User: A binder for this site has to cover exposed aromatic and aliphatic side chains while accommodating the charges and backbone groups between them. The target is a Pseudomonas immunity protein 40 domain-containing protein, and the binder is an 83-residue minibinder.

Target sequence: MVIFWSEEIDAILDAGDSLESSGVRNWALTPVQAIDAIVRLSDAGVAILGGDVYVLGLGHVEQDYNSWFCNKDNFESEADFVVRSALEAREYVECYGVSNDGVFFALVPRA

Starting binder: SNLSSEEKAELLLKQLIDVVKKPPNEEYALYIIRKLRVVIDSKELAEKASEVVLKAAKEVKNEDAKSILLIALKEFAEVIAEN

Predicted structure:
């Protein structure tokens, strides 16, 4: 099973370091890169379902198994969900990234 | 990393079960299942992971949550068959 996103989404996310050496088709973004990607995904109308935290280990980034997820409410419009999911993602990244050096984020966009 | 493949799988299984307990998020759950498929590196670990997921699938009431957990069982069965 392989999960792919659009060229537009990939172009936003590939600012980060590839996680393919860990078997994950995604990118580890610094806090600044993640905030930029969140804004660009929101501008493109793409909701953010959640994300994972990575830390620098010996010679590579490793998942530390901290994460968040954001599900669409049944009566929420797609446009409202895009806005809310971006705000939640940004809040998580800002809170976590300010408090921790050497952390990275992998975003999980809604395809 | 100090985490074994088994410890990594345990953490990801907990995340998967958490994601399906709320209104299920199929897309994020499939992303977690993909990561589990990478972490599970032996038949024995695939069998252990299957046992955890099967127990969870019997306990959840939401049919969409059960369907997502059954996808995970199918993926683990493929690992078992390959080894």
């Amino acid at each position: 099973m392989v999960i792919f996103w659009s060229e537009e989404i990939d172009a936003i996310l590939d600012a980060g370091d590839s996680l393919e050496s860990s078997g994950v088709r995604n990118w580890a973004l610094t806090p600044v890169q993640a905030i930029d990607a969140i804004v660009r995904l929101s501008d493109a109308g793409v909701a953010i379902l959640g994300g994972d935290v990575y830390v620098l280990g010996l010679g590579h980034v490793e998942q530390d198994y901290n994460s968040w997820f954001c599900n669409k409410d049944n009566f929420e419009s797609e446009a409202d969900f895009v806005v809310r999911s971006a705000l939640e993602a940004r809040e998580y990244v800002e809170c976590y990234g300010v408090s921790n050096d050497g952390v990275f984020f992998a975003l999980v966009p809604r395809a | 990393s100090n985490l074994s493949s088994e410890e990594k799988a345990e953490l990801l299984l907990k995340q998967l079960i958490d994601v399906v307990k709320k209104p299920p998020n199929e897309e994020y759950a499939l992303y977690i299942i993909r990561k589990l498929r990478v972490v599970i590196d032996s038949k024995e670990l695939a069998e252990k992971a299957s046992e955890v997921v099967l127990k969870a699938a019997k306990e959840v009431k939401n049919e969409d949550a059960k369907s997502i957990l059954l996808i995970a069982l199918k993926e683990f069965a493929e690992v078992i068959a390959e080894n």

How does it sit?

Expert: The binder's first helix runs past target Y65 and F69, and its second crosses target L49, V108, D52 and V24. All structures and outcomes here come from computer prediction, and none is a laboratory measurement. Each substitution is made in the working design, the best binder so far, and carried forward only if it improves on it.

User: Binder E75, in the fourth helix, rests against target M1. What would you anticipate from E75Q?

Expert: Essentially no change in predicted binding. The glutamine only grazes M1, so this contact and the charge both seem dispensable.

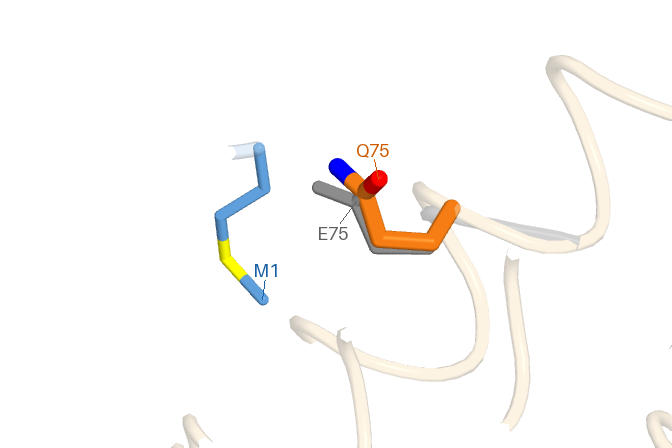
E75Q beside target M1, with the old side chain gray, the new one orange and target residues blue. Dashes in these pictures mark polar contacts in a single prediction; only those that persist from model to model count as bonds in the text.

User: Binder Y31, in the second helix, lies against target V24 and V108 and hydrogen-bonds to N26. Is Y31A predicted to bind more strongly or more weakly?

Expert: Much more weakly, and no reliable placement emerges. A methyl group probably cannot replace a ring that covers both valines and presents a hydroxyl.

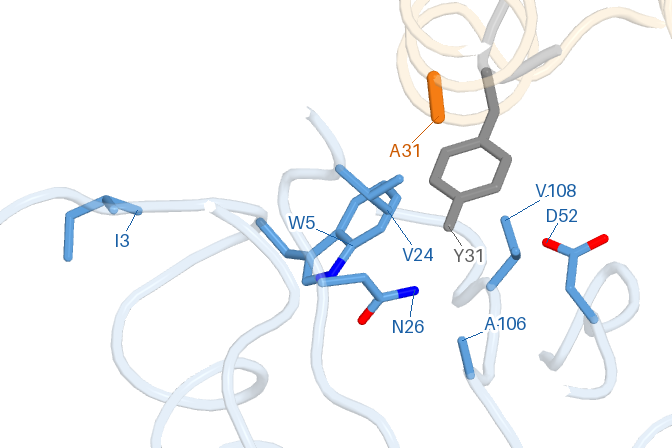
Y31A with target V24, N26 and V108.

User: Binder Q15, in the first helix, hydrogen-bonds to the backbone of target Y65. Does Q15E improve predicted affinity?

Expert: No, it drops. Glutamate bonds to target S67 instead and brings negative charge near D52. Repulsion and the loss of the amide's hydrogen-bond donor may both contribute.

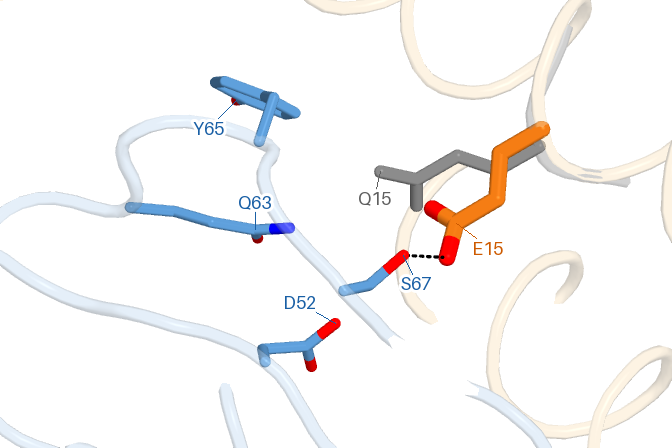
Q15E with target D52, Y65 and S67.

User: What would you expect from Y31W, at the binder tyrosine touching target V24, N26 and V108?

Expert: A decline in predicted binding. Tryptophan keeps those neighbors, reaches target W5 and hydrogen-bonds to D52. But the bond to N26 goes, as does one between binder K35 and target Q63. The larger ring may disturb a polar arrangement that suits tyrosine.

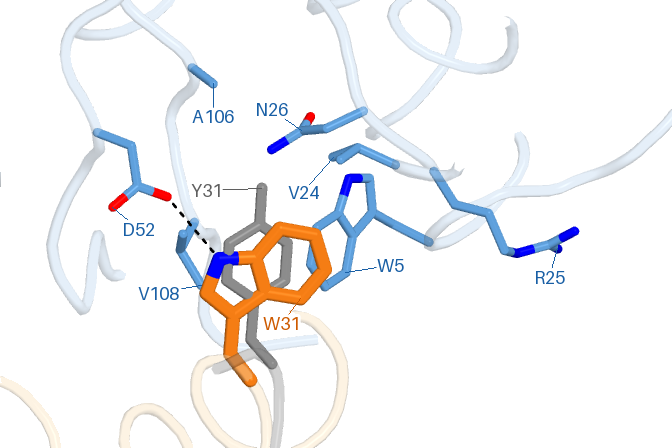
Y31W with target W5, V24, N26, D52 and V108.

User: Binder K35, in the second helix, forms a salt bridge with target D52 and a hydrogen bond with Q63. Stronger or weaker with K35E?

Expert: Stronger, by prediction, so K35E enters the working design. Glutamate keeps the Q63 bond but puts a like charge near D52, while binder N25 gains a bond to the backbone of target L49. The local contacts don't explain the gain, though the salt bridge is evidently not essential in the model.

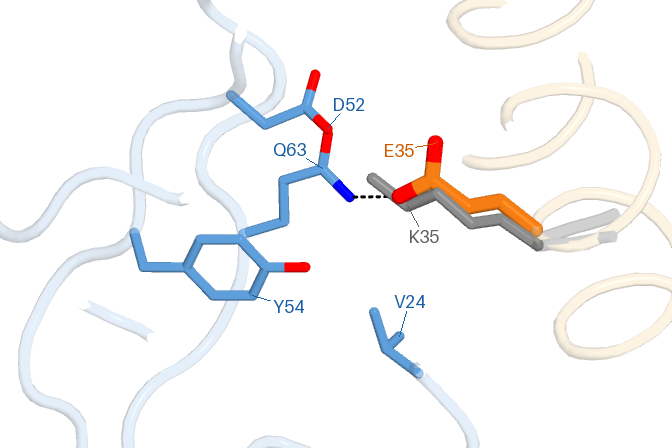
K35E with target D52 and Q63.

User: Binder L11, in the first helix, leans on target Y65. Does L11F raise affinity?

Expert: No, predicted affinity falls sharply, and the binder finds no dependable position. A broad, rigid ring may not fit beside Y65.

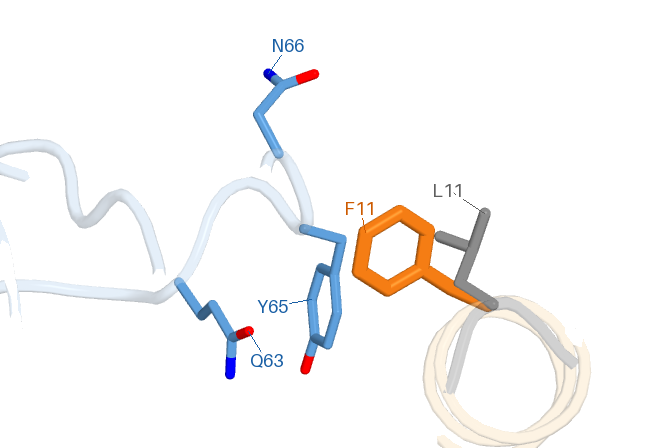
L11F, overlaid on the earlier design's pose, near target Y65.

User: Binder V38, in the second helix, sits against target G23. What do you anticipate for V38N?

Expert: A decline in modelled binding. Asparagine keeps the contact and adds a hydrogen bond to the G23 backbone. That bond may not repay the cost of taking water away from an amide.

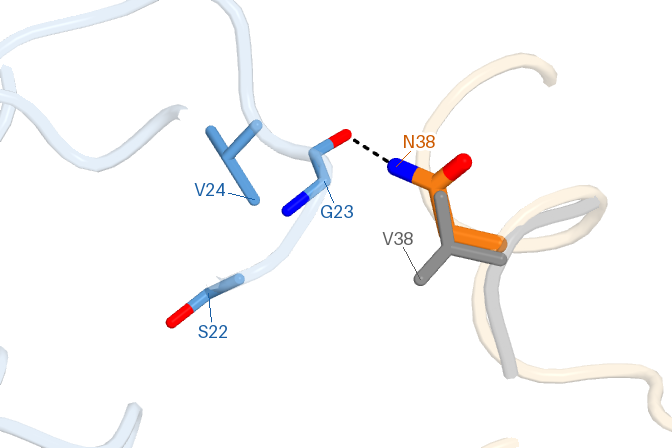
V38N beside target G23.

User: Binder Y28, in the second helix, contacts target L49, G50, F69 and V108, and hydrogen-bonds to D52 and the G51 backbone. Stronger or weaker with Y28Q?

Expert: Far weaker in the prediction, with no trustworthy pose. Glutamine can form hydrogen bonds, but it probably lacks the reach and flat surface to fill this largely nonpolar spot.

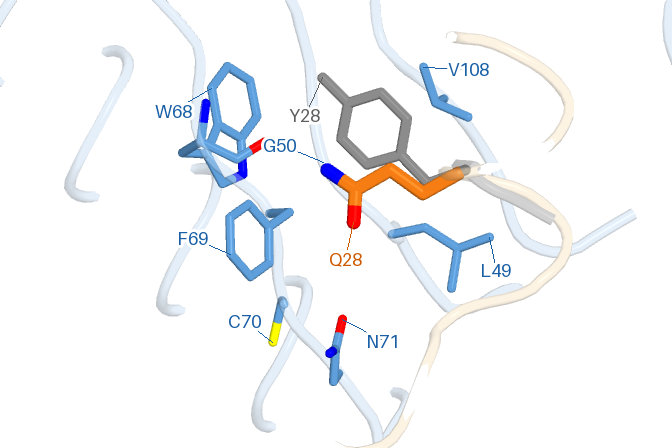
Y28Q, overlaid on the earlier design's pose, near target L49, G50, F69 and V108.

User: Binder N25, in the loop before the second helix, hydrogen-bonds to target N71 and the backbones of L49 and C70. Does N25G improve affinity?

Expert: No, predicted affinity is steady, and the asparagine stays. Glycine loses those bonds and merely brushes N71. Perhaps they are worth little more than bonds to water.

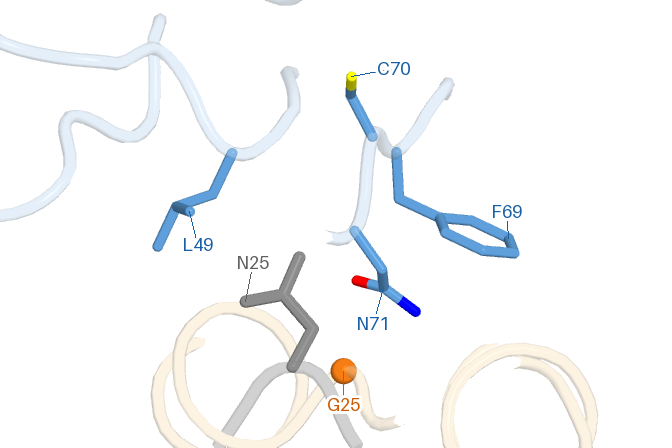
N25G with target L49, C70 and N71.

User: What would you expect from Y28E, replacing the binder ring that lies among target L49, G50, F69 and V108?

Expert: A large decline in predicted binding. The binder docks differently, with the glutamate against target L49 and R110 and bonded to the A111 backbone. As with glutamine, losing the ring probably removes an anchor, and a carboxylate would be poorly placed near D52.

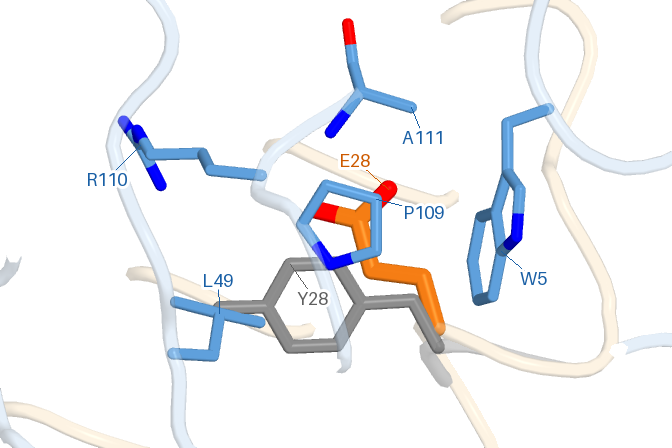
Y28E with target L49, R110 and A111, the old binder overlaid on the new pose.

User: Binder L11 still lies against target Y65. Stronger or weaker with L11K?

Expert: Predicted binding is stronger, and L11K is carried forward. Lysine still touches Y65, and binder R34 gains bonds to the backbones of target M1 and G23. A slim, flexible chain may fit where phenylalanine could not, leaving its charge in water, though that doesn't clearly explain its edge over leucine.

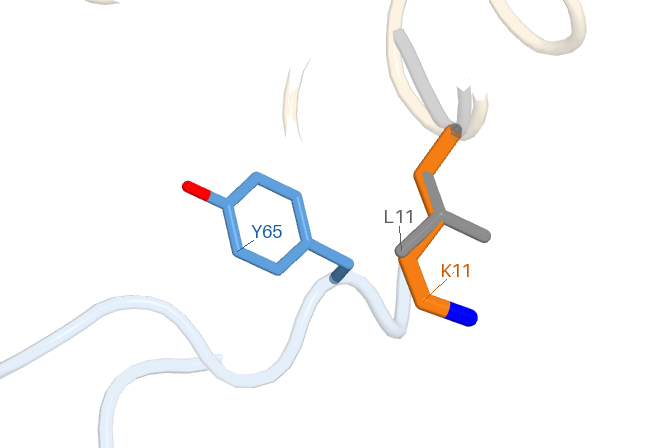
L11K beside target Y65.

User: Neighboring binder L12 also touches target Y65. Does L12R improve affinity?

Expert: Yes, predicted affinity improves, and L12R joins the working design. Arginine keeps the Y65 contact and forms a salt bridge with target D52. Its length probably lets it do both, and its charge may offset the nearness of binder E35 to D52.

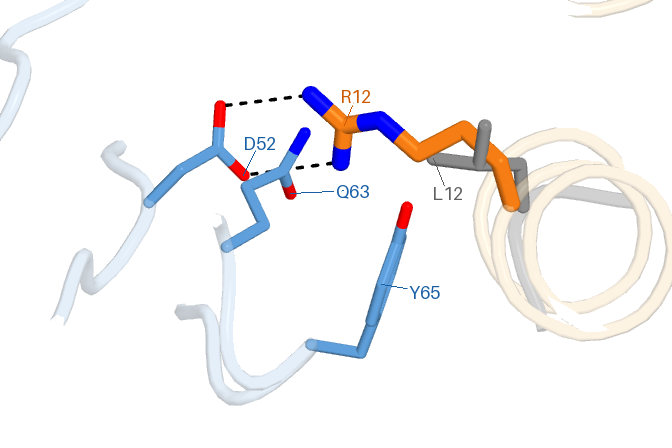
L12R with target D52 and Y65.

User: Binder D18, in the first helix, just grazes target F69. What do you anticipate for D18V?

Expert: Essentially no change in computed binding. Valine settles against F69, but this extra nonpolar contact apparently adds little.

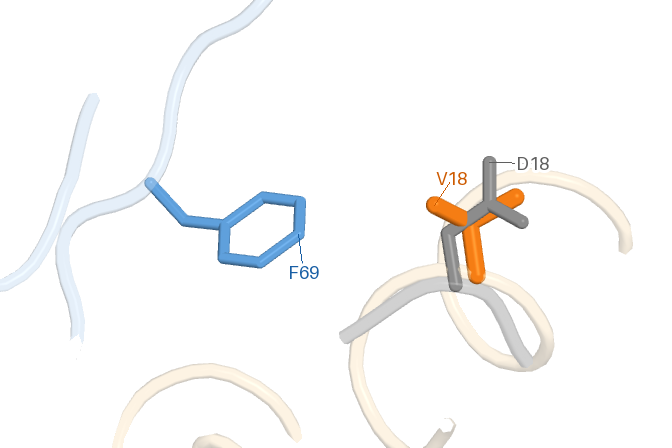
D18V beside target F69.

User: Binder E35 now touches target V24 and hydrogen-bonds to Q63. Stronger or weaker with E35I?

Expert: Much weaker, as modelled. Isoleucine keeps V24 but cannot bond to Q63. Binder R12 shifts toward target Y54 and Q63, and binder L3, K8 and R12 all lose Y65. Lysine and glutamate both bonded to Q63, so a long polar side chain here may keep the neighboring helix in place.

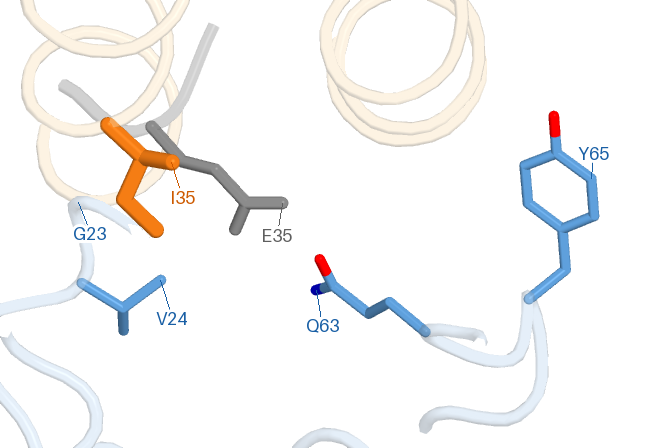
E35I with target V24, Q63 and Y65.

User: Binder Q15 now bonds to target S67 as well as the Y65 backbone. Does Q15A improve affinity?

Expert: No, predicted affinity drops steeply. Alanine makes neither bond and has only a faint contact with target F69. Together with the glutamate result, this suggests the position needs a neutral amide with glutamine's reach.

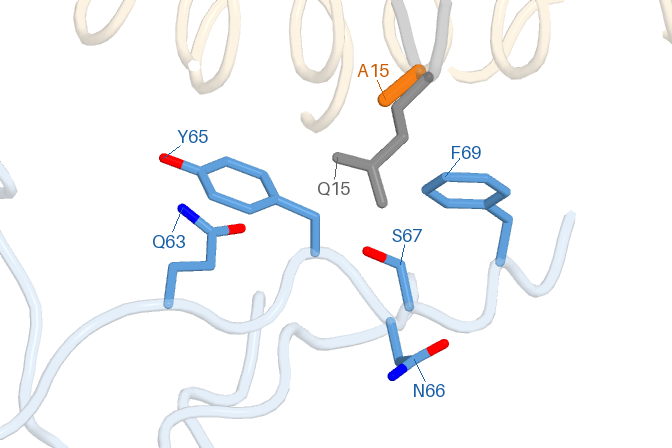
Q15A with target Y65, S67 and F69.

User: Binder R12 pairs with target D52 and lies against Y65. What would you expect from R12N?

Expert: A large decline in predicted binding. Asparagine scarcely reaches target Q63 and Y65, the salt bridge disappears, and binder Q15 and N25 lose their bonds to the target backbone. It seems to offer neither leucine's nonpolar surface nor arginine's length and charge.

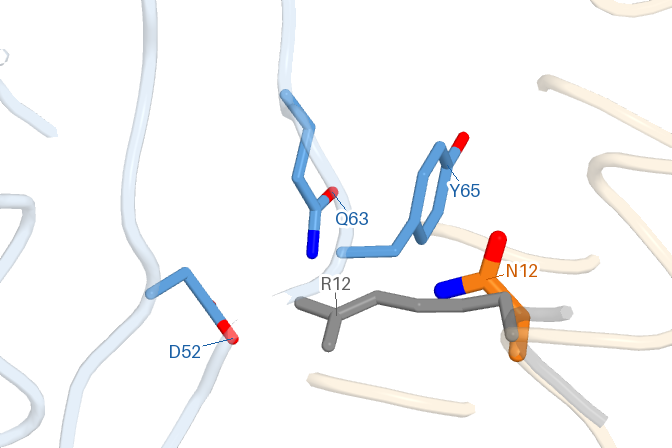
R12N with target D52, Q63 and Y65.

User: Binder E27, early in the second helix, touches target L49. Stronger or weaker with E27D?

Expert: Neither; the predictions are about equal. Aspartate still touches L49, so the extra length seems unimportant.

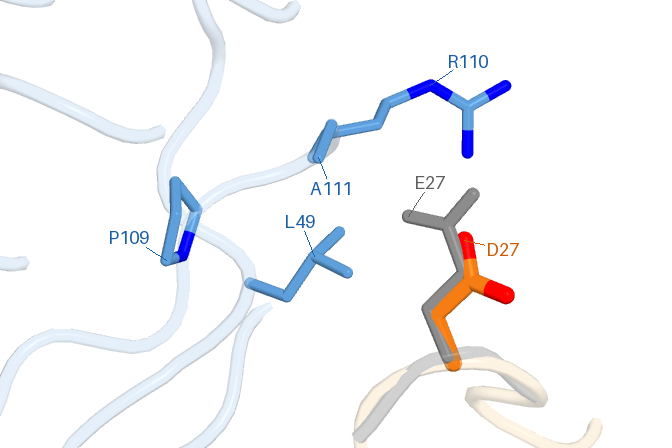
E27D beside target L49.

User: Binder V38 still rests on target G23. Does V38T improve affinity?

Expert: No, predicted affinity holds steady. Threonine keeps the contact and has nearly valine's branched shape, which asparagine lacks. Shape may therefore matter more here than being strictly nonpolar.

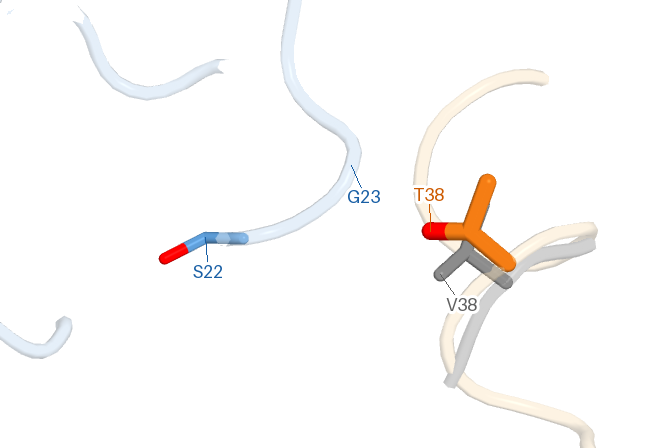
V38T beside target G23.

User: What do you anticipate for E27K, reversing the charge of the binder residue that touches target L49?

Expert: Essentially no change in predicted binding. Lysine moves to target A111 and bonds to its backbone. With either charge tolerated, this position appears peripheral.

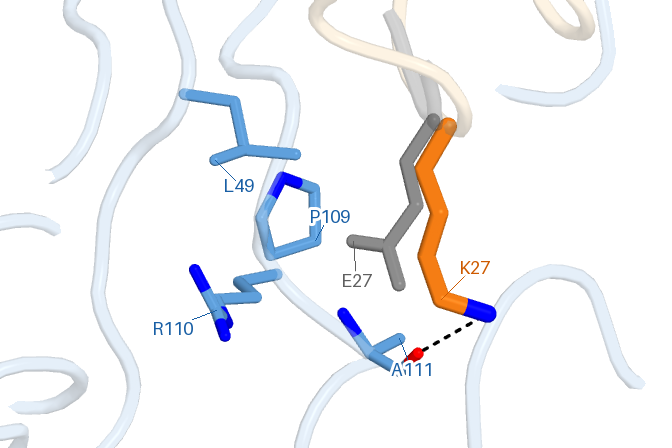
E27K with target L49 and A111.

User: Which design comes out best overall, and what does this target want?

Expert: The best carries K35E, L11K and L12R. It is predicted to bind far better than the start, with a confidently modelled interface.

Final binder: SNLSSEEKAEKRLKQLIDVVKKPPNEEYALYIIRELRVVIDSKELAEKASEVVLKAAKEVKNEDAKSILLIALKEFAEVIAEN

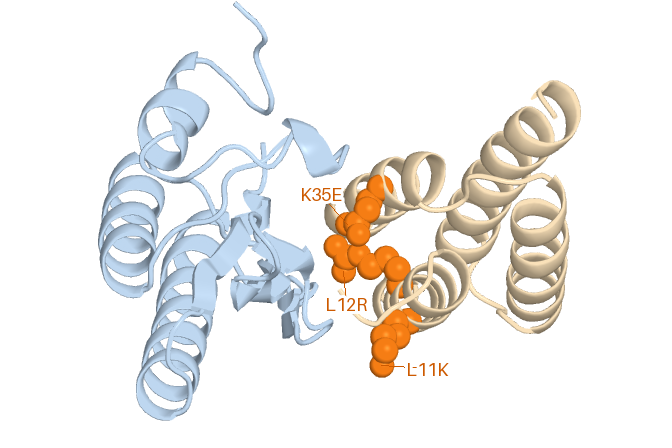
The final complex, with the target pale blue, the binder pale orange and the changed side chains as orange spheres.

The predictions favor tyrosines at binder positions 28 and 31. Y28 covers target G50, F69 and V108 and bonds to G51 and D52, while Y31 covers W5, V24 and V108 and bonds to N26. Around target Y65, they favor flexible lysine at binder 11, arginine at 12 reaching D52, and glutamine at 15 bonding to the Y65 backbone and S67. Binder 35 suits a long polar residue that meets target Q63, with glutamate the best tried. Binder 38 suits a small branched residue against target G23.

They disfavor replacing either tyrosine with the residues tried, even tryptophan at 31. They also disfavor phenylalanine at 11, asparagine at 12 or 38, alanine or glutamate at 15, and isoleucine at 35. Binder positions 18, 25, 27 and 75 tolerate the substitutions tried, and an added contact alone is no guarantee of better predicted binding.